# Reading a Minibinder's Interface with a DUF465 Protein

A helical surface that mixes oily side chains with charged ones poses a double problem: a binder must cover the hydrophobic patches closely while leaving the charges near water or a suitable partner. Here that surface belongs to a DUF465 domain-containing protein from Verrucomicrobiota, and the binder is an 83-residue helical miniprotein.

Target sequence, possibly one domain of the protein: MTAENFVDLIEEMVDVKLQQHVESHMKPTPEIAAILAEKKMTDGRRLKQIRAELIRALGEGEAPTRQLQSA

Starting binder: SAERLLRLFRKLKKFLSKEEGKDFLKDIYLIILEDAGVSEKEEEKFEEIFEALLKASEAVYEGNSEEPVREFYRFVERILKRN

Modelled complex:
């Protein structure tokens, strides 16, 4: 993974969490609250994916390389 | 890119005080490490990257943003090349 791609993932993680922080201070209508609840689930899945990618990128410097790429 | 990351840190400054921003980034670091899938070496690398990220963010809060952000990118590049 390139340094730019790695930093892009960190940037996305920070941006998702910052949006959630801003959203947590809203007083939403029930309709908006339902939209935010669905977004929170989607965000959670994306954050898990980003975390896995970051860990994988740092682990490639230690472990037998290429095995994760072929899976 | 350095430009996108600089813009992200300016967004943080817009919504969070300097101390709130530091705690916010620490929480993201903890999310990365929250699971058993991270080795001790990976944890050390993340800690180094996170400390560099905090320095870059703090520099943006203080208005001295361009060089610390570029240094952060060079540091990440170095860490990813380290075996």
């Amino acid at each position: 993974m390139t340094a730019e791609n790695f930093v892009d993932l960190i940037e996305e993680m920070v941006d998702v969490k910052l949006q959630q922080h801003v959203e947590s201070h809203m007083k939403p209508t029930p309709e908006i609250a339902a939209i935010l609840a669905e977004k929170k689930m989607t965000d959670g899945r994306r954050l898990k994916q980003i975390r896995a990618e970051l860990i994988r990128a740092l682990g490639e410097g230690e472990a037998p390389t290429r095995q994760l790429q072929s899976a | 890119s350095a430009e996108r990351l600089l813009r992200l840190f300016r967004k943080l400054k817009k919504f969070l005080s300097k101390e709130e921003g530091k705690d916010f980034l620490k929480d993201i670091y903890l999310i990365i490490l929250e699971d058993a899938g991270v080795s001790e070496k990976e944890e050390e690398k993340f800690e180094e990257i996170f400390e560099a990220l905090l320095k870059a963010s703090e520099a943006v809060y203080e208005g001295n943003s361009e060089e610390p952000v570029r240094e952060f990118y060079r540091f990440v590049e170095r860490i990813l090349k380290r075996n």

All structures and changes in binding described here are computed predictions, untested by measurement. Each round mutates the current lead, the best design so far, and is compared with it. Target residues are always labelled as such; all others belong to the binder.

## Helix 1 and scattered positions around it

Q: In helix 1, L8 rests against target E11, V14 and D15. How does L8M fare?

A: It ranks about the same, so the starting design remains the lead. Methionine keeps target E11 and V14 but loses D15. A flexible hydrophobic chain seems an adequate substitute for leucine here.

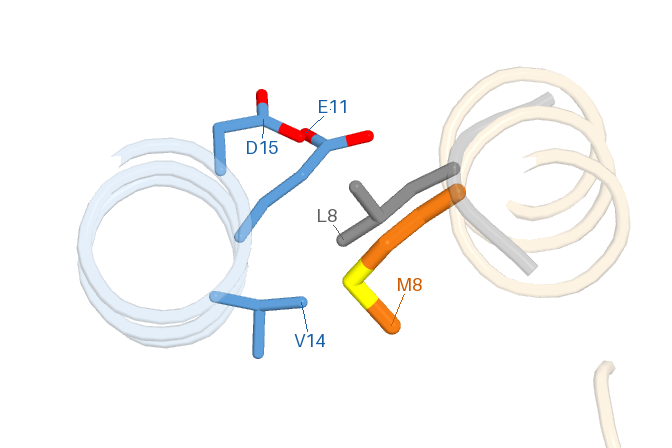
L8M beside target E11, V14 and D15, with the old side chain gray, the new one orange and target residues blue. Dashes in these pictures mark polar contacts in a single prediction; the text counts only contacts that most of the models share.

Q: S39 sits in a loop and makes no lasting contact with the target. What does S39E do?

A: The ranking holds level and the lead stays. Glutamate finds no steady partner either, so its charge probably just faces water.

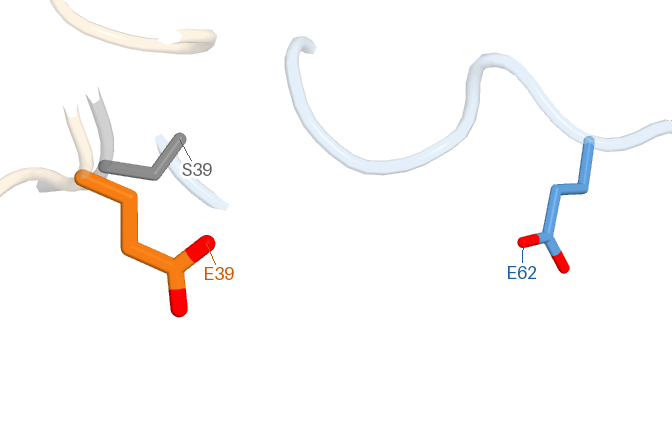
S39E, shown with target E62.

Q: What if L8H places a histidine where leucine meets target E11, V14 and D15?

A: The design ranks worse and is dropped. Histidine reaches the same residues, but binder L12 loses target V14. Since methionine is tolerated, a rigid, polar ring may be a poor cover for that valine.

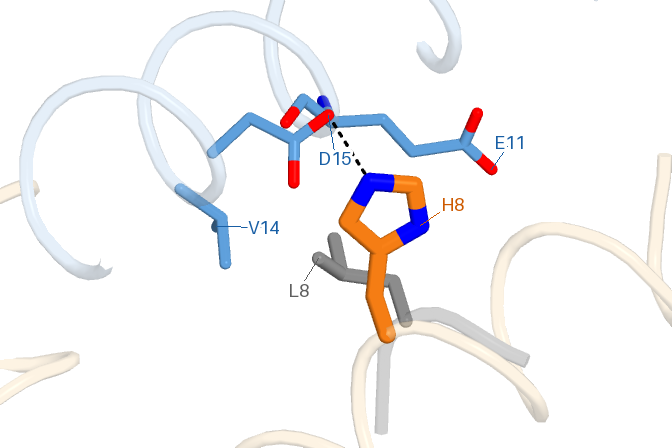
L8H with target E11, V14 and D15.

Q: V76, in helix 4, nestles against target A3, F6 and V7. What comes of V76I?

A: It ranks worse, leaving the lead unchanged. Isoleucine keeps those partners, but binder F72 loses target V7 and binder I32 loses target L54. The extra methyl group may push neighboring surfaces apart.

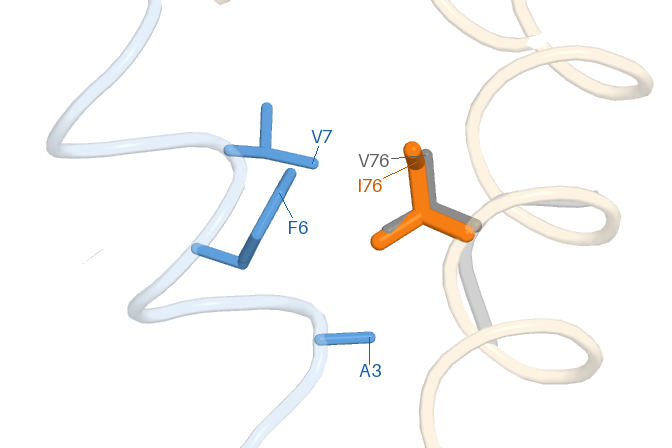
V76I with target A3, F6 and V7.

Q: R4, in helix 1, forms salt bridges with target D8 and E11. How does R4Q compare?

A: This variant ranks worse and is set aside. Neutral glutamine only grazes the acidic pair, while binder F72 and V76 both lose target V7. Either the missing charge or the shifted packing could contribute.

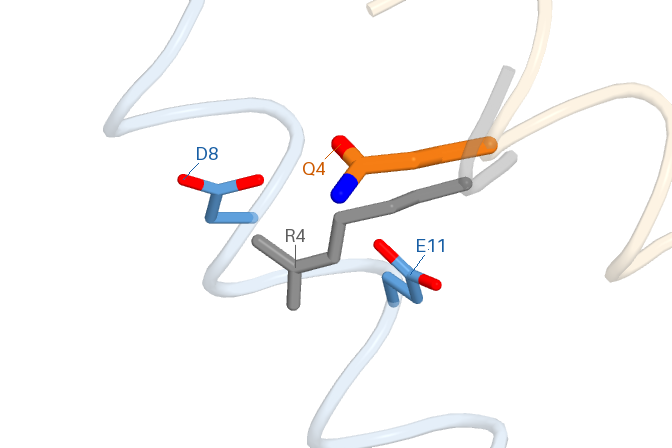
R4Q with target D8 and E11.

## Helix 3 and the flanks of the interface

Q: F46, in helix 3, lies against target L54, I55 and L58. What happens with F46L?

A: It ranks far better and becomes the current lead. Leucine keeps only target L58, and binder F50 now reaches target I10, while binder E77 and L80 leave target A3. Removing the bulky ring may let the helices settle together more comfortably, even though position 46 itself touches less.

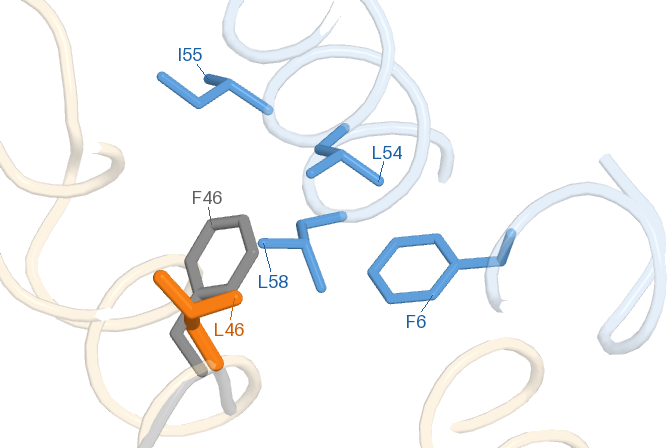
F46L with target F6, L54, I55 and L58.

Q: In this lead, R4 still pairs with target D8 and E11. What is the effect of R4A?

A: The ranking hardly moves, and arginine stays. Alanine merely brushes target E11, so the salt bridges appear dispensable in this background. Lost charge alone is therefore a doubtful explanation for the glutamine result, though that came from a different lead.

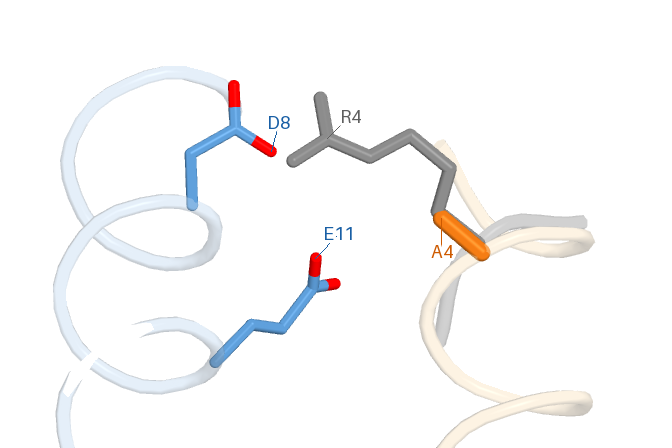
R4A with target D8 and E11.

Q: L5 contacts target E11, F15 covers target L18 and V22, G37 has no steady partner, and L46 meets target L58. How do L5M, F15Y, G37R and L46E fare together?

A: They rank far worse and are discarded. No reliable bound structure emerges. Placing a negative charge against target L58 is a plausible cause, but the mutations cannot be separated.

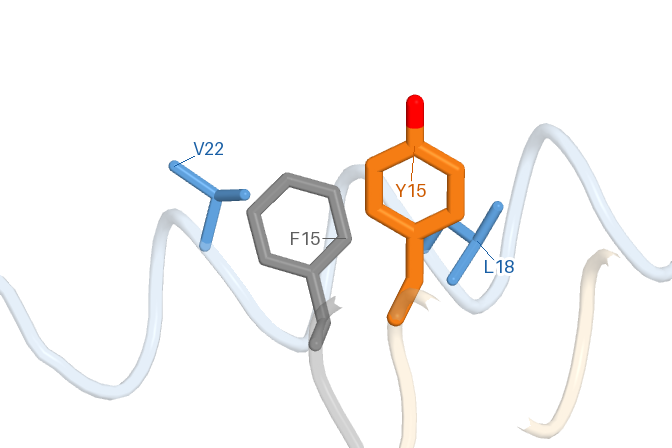
F15Y with target L18 and V22.

Q: S1 skims target E4, D8 and E11, and E34 skims target R51. F15 covers target L18 and V22, while E42 lies on target L58 and G59. What follows from S1D, F15H, E34S and E42I?

A: The combination ranks about the same and is not kept. D1 remains peripheral, H15 holds only target V22, S34 hydrogen-bonds to target R51, and I42 adds target I55. Gains and losses may cancel, or each may be small.

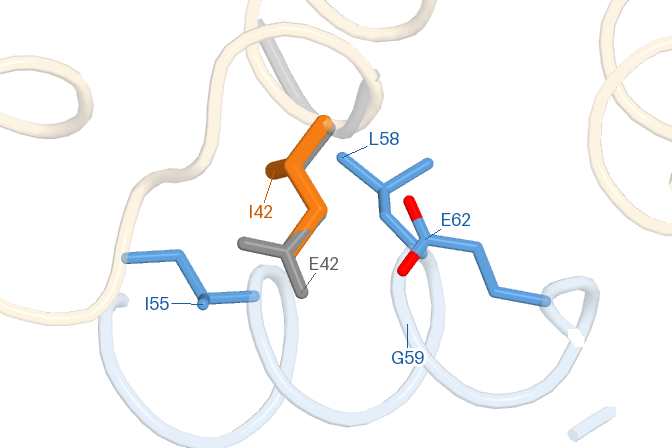
E42I with target I55, L58, G59 and E62.

Q: S1 lies at the fringe, E42 meets target L58 and G59, I49 meets target F6, and F50 meets target I10. What about S1T, E42T, I49P and F50W?

A: This set ranks far worse, and the lead stands. The complex cannot be modelled with confidence. Proline inside helix 3 would disrupt backbone hydrogen bonding and tryptophan could crowd the interface, though neither is tested alone.

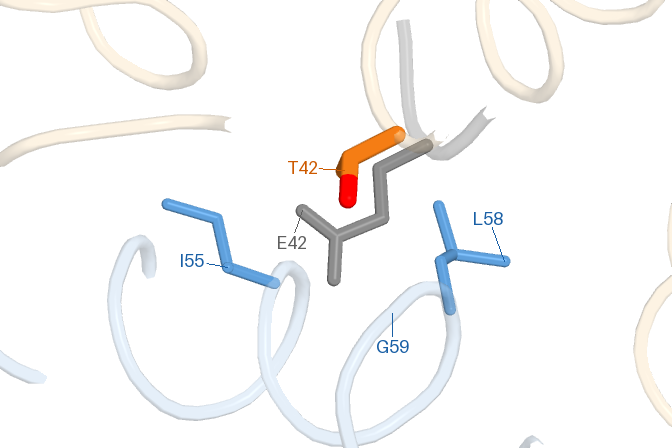
E42T with target I55, L58 and G59.

Q: S1 makes only glancing contact with target E4, D8 and E11. How does S1L rank?

A: It ranks worse, so serine stays. Leucine just grazes target E4. The contacts explain little, although an exposed hydrophobic group is an unlikely match for this acidic edge.

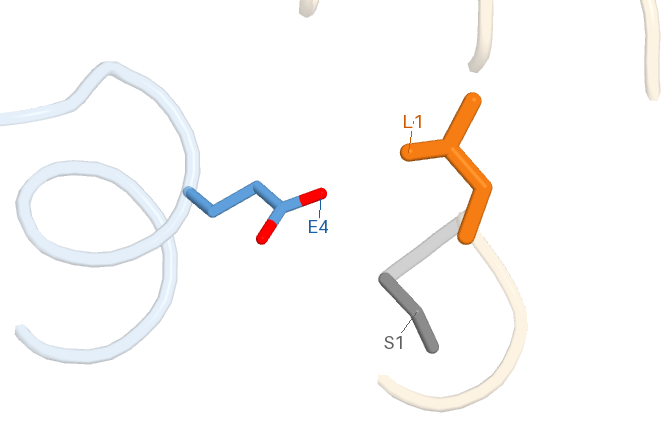
S1L with target E4.

Q: L46 leans on target L58. Does L46M change the ranking?

A: Not appreciably, and leucine is retained. Methionine keeps that contact, and binder L80 gains target A57. A medium-sized, nonaromatic hydrophobic chain seems to be what fits.

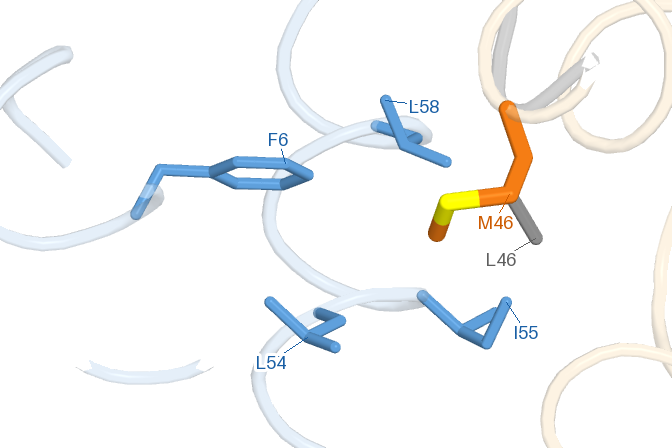
L46M with target F6, L54, I55 and L58.

Q: Where does L46T leave the design, given that same leucine contact with target L58?

A: It ranks worse and is not adopted. Threonine scarcely reaches target L58, and binder F50 loses target I10. Together, the variants suggest a size window: phenylalanine is too bulky, while threonine is too short and perhaps too polar.

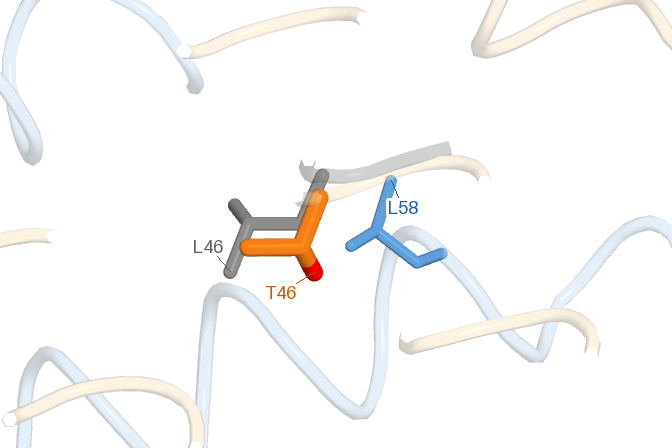
L46T with target L58.

## Helix 2 and its neighbors

Q: I31 lies against target K17 and makes a backbone hydrogen bond with target R51, which E34 skims. Loop residue V38 meets target I55, and K45 touches target L58 and hydrogen-bonds to its backbone. What do I31D, E34K, V38P and K45N do together?

A: They rank better, and all are carried into the new lead. D31 forms a salt bridge with target K17, K34 has no steady partner, P38 keeps target I55, and N45 touches target L58 without the hydrogen bond. Binder D35 gains a salt bridge with target K48, A36 reaches target R51, and E42 reaches target I55, while the I32 contact with target L54 and the F50 contact with target I10 fade. Better charge pairing and a stiffer loop could both help, but no single mutation can be credited.

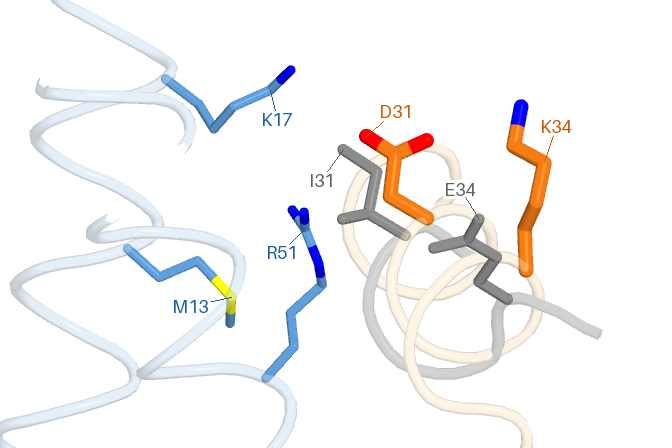
I31D and E34K with target M13, K17 and R51.

Q: E42, in helix 3, now stretches across target I55, L58 and G59. What results from E42A?

A: The design ranks far worse, so glutamate stays. Alanine retains only target L58. Farther off, the salt bridge between binder D35 and target K48 disappears, and binder L25 loses target V14. Glutamate's reach may help seat the binder, though this round cannot separate length from charge.

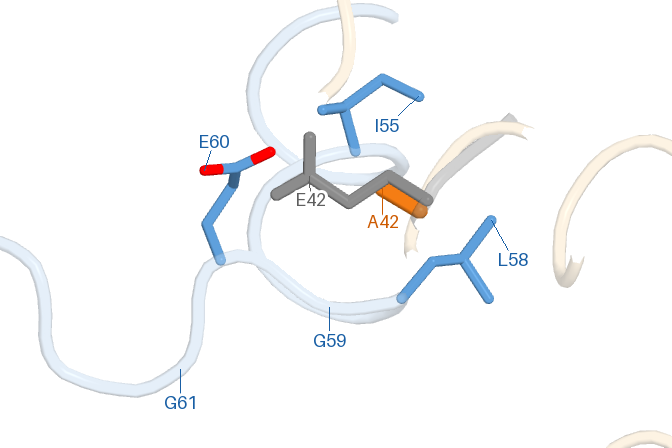
E42A with target I55, L58, G59, E60 and G61.

Q: L12 touches target L18, A36 touches target R51 and I55, K41 has no steady partner, and E42 spans target I55, L58 and G59. How do L12I, A36M, K41R and E42M fare?

A: Together they rank far worse and are rejected. I12 switches to target V14, M36 keeps only target I55, and R41 reaches target E62. M42 preserves glutamate's contacts, so reach at this position is no guarantee. Binder D35, P38 and N45 lose target K48, I55 and L58, respectively, which might reflect crowding by M36, although the cause is not isolated.

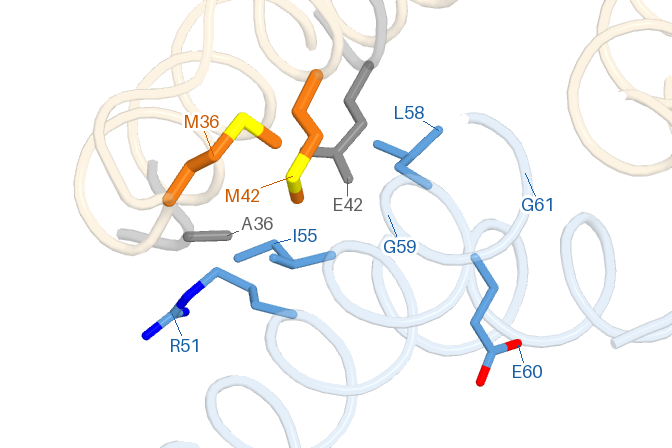
E42M and A36M with target R51, I55, L58 and G59.

Q: R4 pairs with target D8 and E11, A36 meets target R51 and I55, F50 grazes target M13, and L80 covers target A3 and F6. What is the outcome of R4Y, A36N, F50R and L80V?

A: The variant ranks far worse, and the lead is unchanged. No trustworthy binding arrangement is found. Arginine at 50 may bring charge into hydrophobic surroundings, and valine at 80 may fall short of target F6, but both are conjectures.

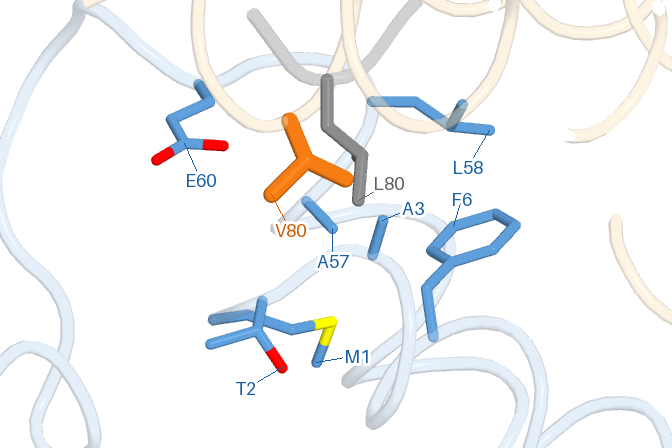
L80V with target A3, F6 and nearby residues including A57 and L58.

## The interface as a whole

The best design overall carries F46L together with I31D, E34K, V38P and K45N. It ranks far better than the start, and its interface is confidently predicted.

Final binder: SAERLLRLFRKLKKFLSKEEGKDFLKDIYLDILKDAGPSEKEEENLEEIFEALLKASEAVYEGNSEEPVREFYRFVERILKRN

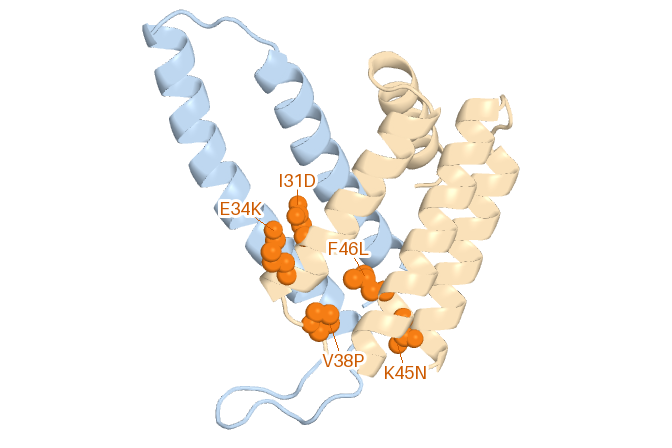
The final complex, with the target pale blue, the binder pale orange and side chains that differ from the start as orange spheres.

The predictions favor a broad hydrophobic face of carefully sized side chains. Binder L8, L12, F15, F24, L25 and I28 cover the stretch from target M13 to V22, while I49, F72, Y73, V76 and L80 cover target A3, F6 and V7. Position 8 does well with leucine or methionine, and position 76 prefers valine to isoleucine.

Beside target I55 and L58, the clearest preferences are leucine or methionine at 46 and glutamate over alanine at 42. Acidic residues at 31 and 35 complement target K17, K48 and R51, though their individual value is untested. Binder K11 pairs with target D15, while the salt bridges from R4 appear optional.

The predictions disfavor phenylalanine or threonine at 46, histidine at 8, glutamine at 4 and leucine at 1. On evidence from combined mutations only, they also caution against proline or new charges on the packing face of helix 3, and against enlarging A36.